Engineer: The target is a Sce7726 family protein from Weeksellaceae: MNDFKIRNAIKDIEFKAHFSEIDTKVIDEMGLNLGSSIIDIAVINGSMMGYEIKSDHDTLRRLEGQIIEYNKVFDFLNIVTSKKYAPIIKEHVPKWWGIIEVEEIENVVKIHQRRKPKPNKEISGYSLLQLLWKEELSEIIDKYGLDRKLKHKPKKIVWAYVSEVLDLEVIKDNVRSYLKSRSNWKVDLQPK

The starting antibody Fv, numbered sequentially along each chain, is: VH: QVQLVQSGAEVKKPGASVKVSCKAFGYDFDIFFMHWVRQAPGQGLEWVGWIFAEFGDTRYAQKFQGRVTMTRDTSISTAYMELSRLRSDDTAVYYCARPHEELTNRALSYWGQGTMVTVSS VL: DIQMTQSPSSVSASVGDRVTIACQASQSSSSYLNWYQQRPGKAPQLLIYKADVLDSGVPSRFSGSGSGTDFTLTINSLQPEDFATYYCQQYYNGLRTFGGGTKLEIK

Analyst: Every structure and outcome here is a computed prediction, not a laboratory measurement.

Engineer: Take H:F52→L in the heavy chain with L:K50→L in the light chain. Target residues go unprefixed: H:F52 rests against I157 and Y161, and L:K50 hydrogen-bonds to the K121 backbone. Would you keep this variant or drop it?

Analyst: Drop it; predicted binding suffers, so the starting design remains the reference. No reliable pose emerges. Losing either the aromatic packing or the hydrogen bond could be responsible.

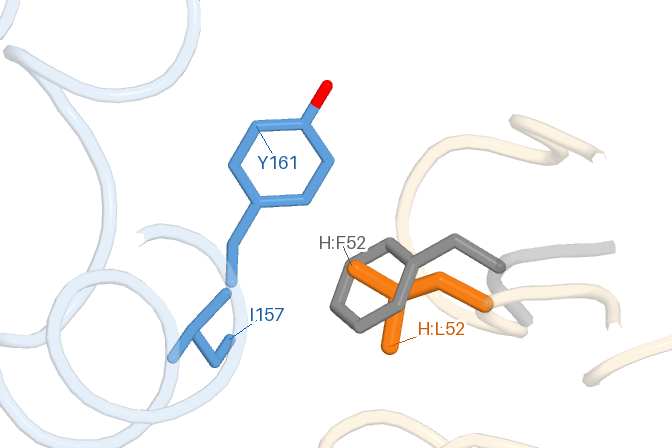
H:F52→L, with the old side chain gray, the new one orange, and target residues I157 and Y161 blue. Only one of the repeated predictions is pictured each time, with dashes for its possible hydrogen bonds; the text follows the consensus of the predictions, so the two can differ.

Engineer: I need a binder at least as good as the reference. H:I31 lies against K156 and I157, and L:R96 forms a salt bridge with E164. Does H:I31→F with L:R96→H clear that bar?

Analyst: No, it is predicted to fall short, and its placement is uncertain. Phenylalanine may be too bulky, or the shorter, mostly neutral histidine may fail to pair with E164.

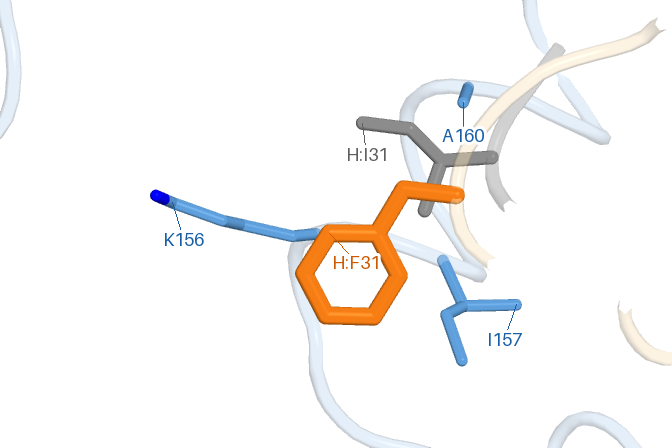
H:I31→F with target residues K156, I157 and A160.

Engineer: H:E102 only grazes S124 and Y126. Is H:E102→T bad news for binding?

Analyst: Neither good nor bad in the prediction, so the reference stays. Threonine grazes the same residues, suggesting that neither side chain contributes much.

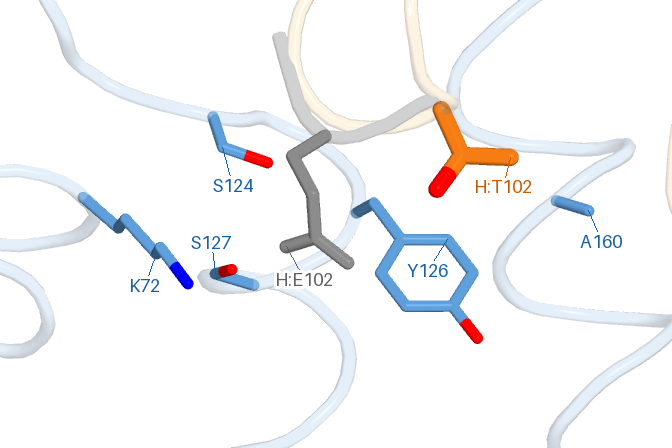
H:E102→T with target residues including S124 and Y126.

Engineer: Would you keep or drop H:F52→N with H:E101→M? The phenylalanine contacts I157 and Y161, while the glutamate has no steady target partner.

Analyst: Drop it; modelled binding suffers, and there is no dependable pose. A small polar asparagine probably cannot replace the ring's packing, though the methionine could also hurt.

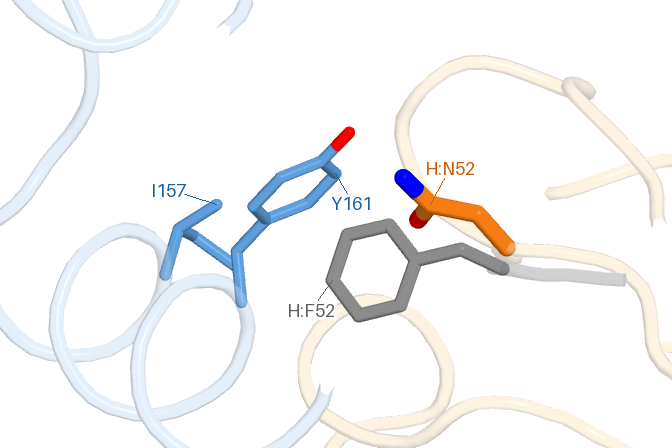
H:F52→N with target residues I157 and Y161.

Engineer: H:F55 touches L150, K153 and Y161, alongside H:F52 on I157 and Y161. Does H:F52→V with H:F55→R at least match the reference?

Analyst: No, computed binding falls short, again without a trustworthy pose. Removing both rings from heavy CDR2 may strip its hydrophobic surface, and arginine near K153 may add repulsion.

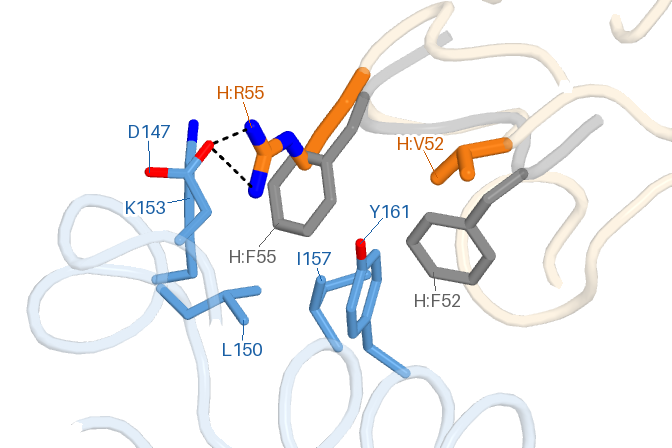
H:F55→R and H:F52→V with target residues D147, L150, K153, I157 and Y161.

Engineer: H:I31 sits against K156 and I157, and L:Y91 brushes E164 and D167. Is H:I31→L with L:Y91→N bad news?

Analyst: No, it's good news: predicted binding is far better, and this becomes the reference. Leucine keeps the same partners, while asparagine makes no steady target contact. The pose shifts, bringing H:W50 against V165 and H:E54 against K153, though it also puts H:D57 near the like-charged D147. A smaller residue in light CDR3 or a reshaped one in heavy CDR1 may let the binder settle better, but neither change can be credited alone.

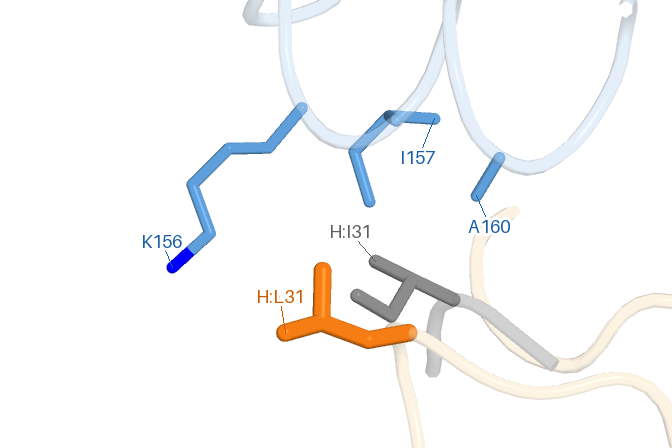
H:I31→L with target residues K156, I157 and A160.

Engineer: H:E54 now touches I157 and K153, forming a salt bridge with the latter. H:F55 contacts D147, L150, K153 and Y161. Would you keep H:E54→N with H:F55→I?

Analyst: Keep it; predicted binding improves, making this the reference. Asparagine retains the packing and replaces the salt bridge with a hydrogen bond to K153. Isoleucine keeps the ring's partners and adds K149, through both packing and a backbone hydrogen bond. Together, the smaller side chains may let the loop fit more closely.

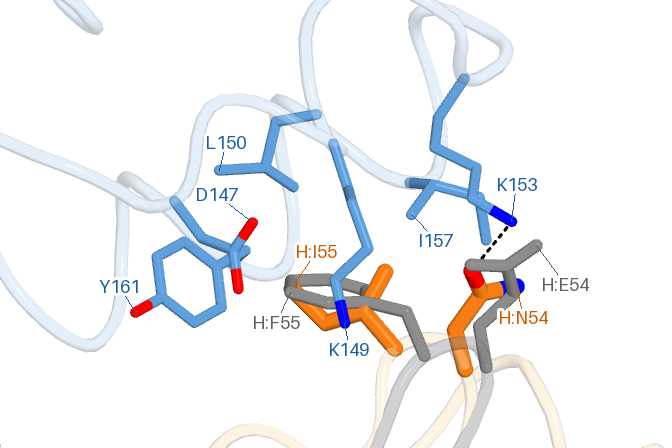
H:F55→I and H:E54→N with target residues D147, K149, L150, K153, I157 and Y161.

Engineer: In heavy CDR3, H:R106 hydrogen-bonds to the S163 and E164 backbones and lies against E164 in a salt bridge. Is H:R106→L at least as good as the reference?

Analyst: Yes, it roughly matches it in the prediction, but isn't carried forward. Leucine only skims S163 and E164, and H:W50 loses contact with Y161. The contacts don't explain why these losses cost so little.

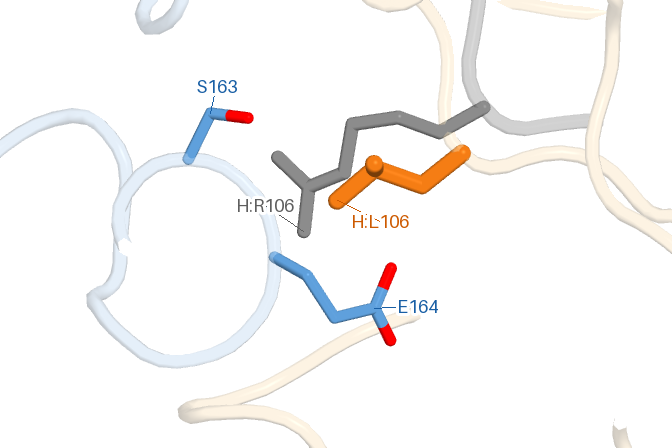
H:R106→L with target residues S163 and E164.

Engineer: L:S30, in light CDR1, has no consistent target contact. Is L:S30→Y bad news?

Analyst: No, nor good news: expected binding is about the same, and the reference stands. Tyrosine reaches E169 and H:F33 gains V165, while H:N54 loses its packing against K153. These may offset one another.

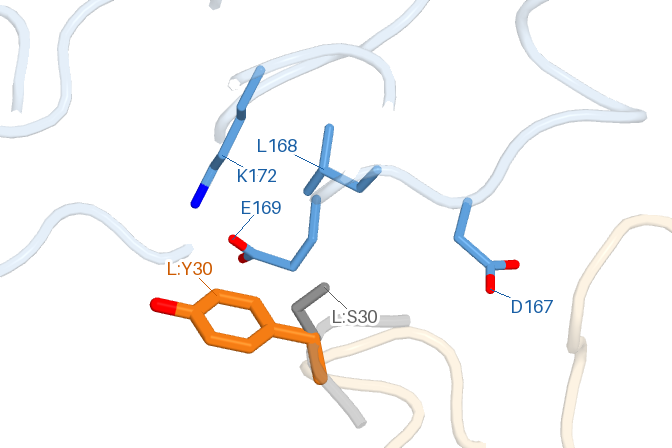
L:S30→Y with target residues D167, L168, E169 and K172.

Engineer: H:N54 hydrogen-bonds to K153 and nestles against it and I157. Keep or drop H:N54→F?

Analyst: Drop it; computed binding suffers. The ring touches both residues but cannot make the hydrogen bond. Neighbouring H:I55 also loses D147 and K149, including its backbone bond, which suggests that the ring disturbs the loop's fit.

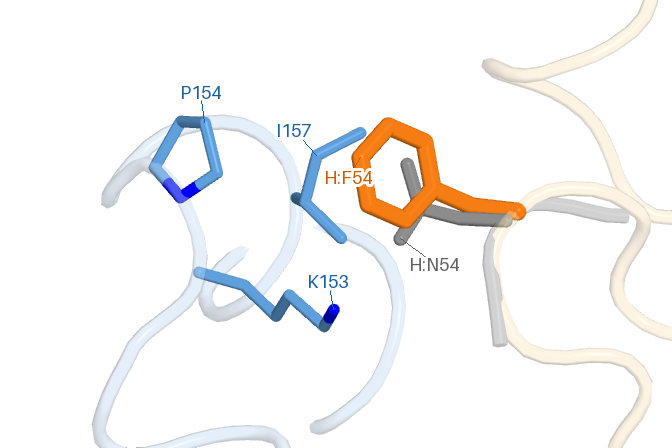
H:N54→F with target residues K153, P154 and I157.

Engineer: H:L103, in heavy CDR3, leans on Y126. Does H:L103→D clear the bar set by the reference?

Analyst: Yes, it is predicted to surpass it, and becomes the reference. Aspartate contacts S124, Y126 and S163, and hydrogen-bonds to S124 and the backbones of G125 and Y126. The target passes from loop into helix here, where exposed backbone NH groups would suit a carboxylate, a likely reason for the gain. Elsewhere, H:F33 meets V165, H:D57 meets D147 and H:R106 bonds to the L166 backbone, while H:N54 loses packing against K153.

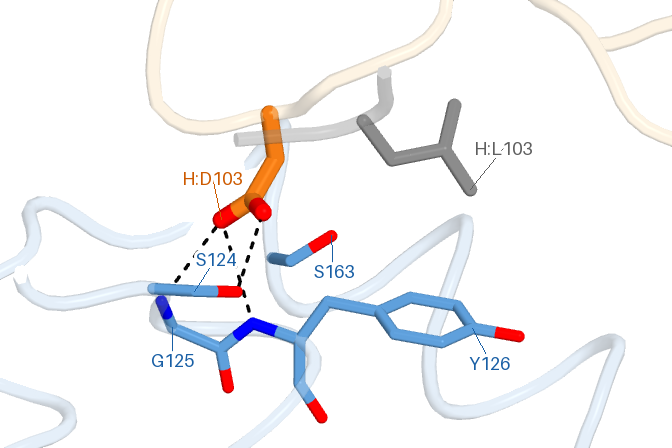
H:L103→D, with the old binder laid onto the new pose, and target residues S124, G125, Y126 and S163.

Engineer: In this reference, L:S30 touches E169 and L:D52 forms a salt bridge with K121. Is L:S30→R with L:D52→S bad news?

Analyst: Yes, it's bad news for predicted binding. Arginine lies against E169 and forms a salt bridge, but serine loses K121, and H:R106 loses its bond to the S163 backbone. The new charge pair apparently doesn't compensate, though either change could be at fault.

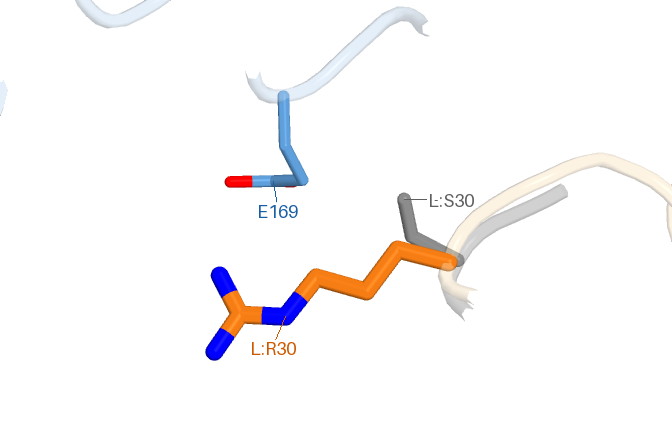
L:S30→R with target residue E169.

Engineer: L:R96, in light CDR3, has its salt bridge with E164. Would you keep or drop L:R96→Q?

Analyst: Drop it; modelled binding suffers. Glutamine scarcely reaches E164. H:L31 gains I157 and H:F52 gains A160, but packing is lost between H:W50 and Y161, H:D57 and D147, and H:D103 and S163. A long, positive side chain probably helps anchor the binder, consistent with the earlier histidine variant.

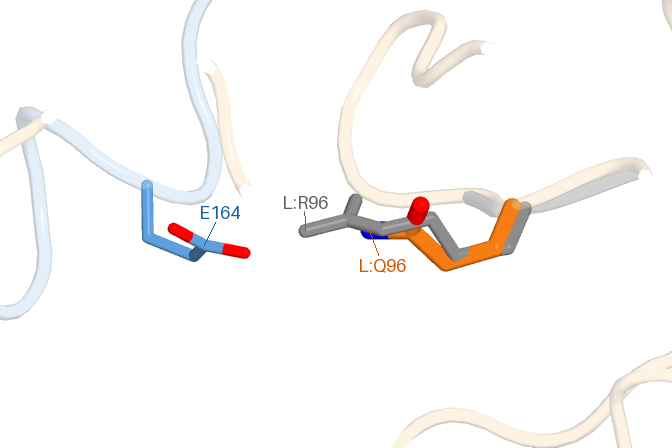
L:R96→Q with target residue E164.

Engineer: H:F52 contacts I157 and Y161, while H:D103 bonds to S124, G125 and Y126 and touches S163. Does H:F52→L with H:D103→Y measure up to the reference?

Analyst: No, it is predicted to fall short. Leucine keeps only Y161, and tyrosine rests on Y126 and A160 without aspartate's hydrogen bonds. H:F33 trades Y161 and V165 for A160, H:W50 trades Y161 for E164, and H:L31 gains I157. Both the lost bonds and the thinner packing around Y161 may contribute.

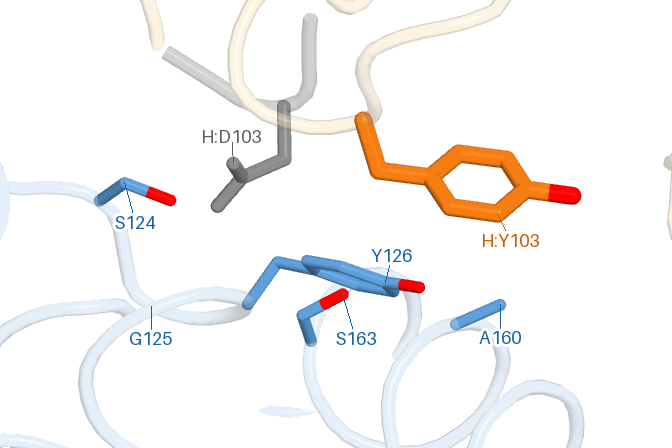
H:D103→Y with target residues S124, G125, Y126, A160 and S163.

Engineer: Is L:S30→R bad news on its own, replacing the serine that touches E169?

Analyst: Yes, expected binding is worse. Here arginine only grazes E169, without a salt bridge, and H:D103 loses S163. Arginine seems a poor fit despite the nearby acid, so the earlier paired loss cannot simply be blamed on L:D52→S.

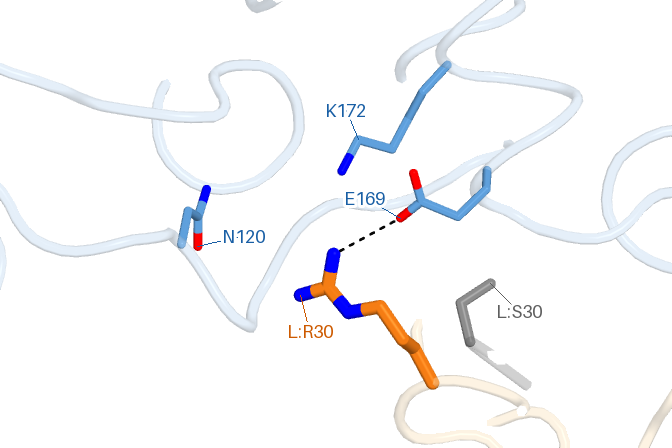
L:S30→R with target residues N120, E169 and K172.

Engineer: Which design comes out best overall?

Analyst: The one carrying H:I31→L, H:E54→N, H:F55→I, H:L103→D and L:Y91→N. It has a confidently modelled interface and is predicted to bind far better than the start: VH: QVQLVQSGAEVKKPGASVKVSCKAFGYDFDLFFMHWVRQAPGQGLEWVGWIFANIGDTRYAQKFQGRVTMTRDTSISTAYMELSRLRSDDTAVYYCARPHEEDTNRALSYWGQGTMVTVSS VL: DIQMTQSPSSVSASVGDRVTIACQASQSSSSYLNWYQQRPGKAPQLLIYKADVLDSGVPSRFSGSGSGTDFTLTINSLQPEDFATYYCQQNYNGLRTFGGGTKLEIK

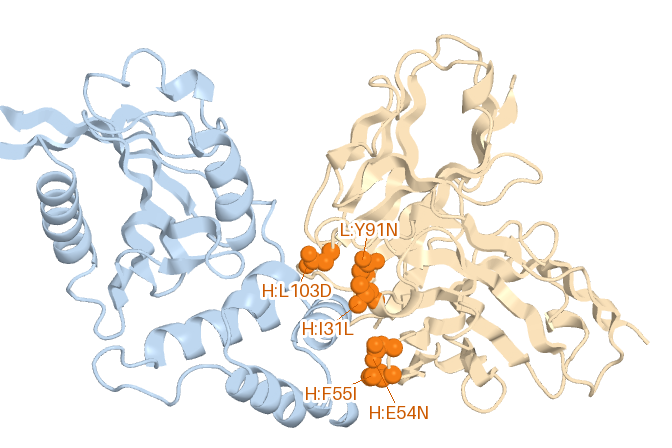
The whole final complex, with the target pale blue, the binder pale orange, and side chains that differ from the start as orange spheres.

Engineer: What does this target want from a binder?

Analyst: The predictions favor hydrophobic packing along the helical surface from K156 to V165, supplied by H:L31 and the aromatic H:F33, H:W50 and H:F52. Every variant replacing H:F52 fares worse, although each includes another change. The large gain comes with H:L31 and the small, polar L:N91 together.

Around that core, they favor the compact pair H:N54 and H:I55 against K153 and K149, aspartate at H:103 for the S124 to Y126 stretch, and arginine at L:96 opposite E164. L:K50 and L:D52 engage K121, though neither is tested alone. H:E102→T, H:R106→L and L:S30→Y are tolerated without benefit.

They argue against a bulky ring at H:54, a neutral replacement at L:96 and arginine at L:30. A nearby opposite charge is not enough to make a change pay off; fit and hydrogen bonding appear to matter too.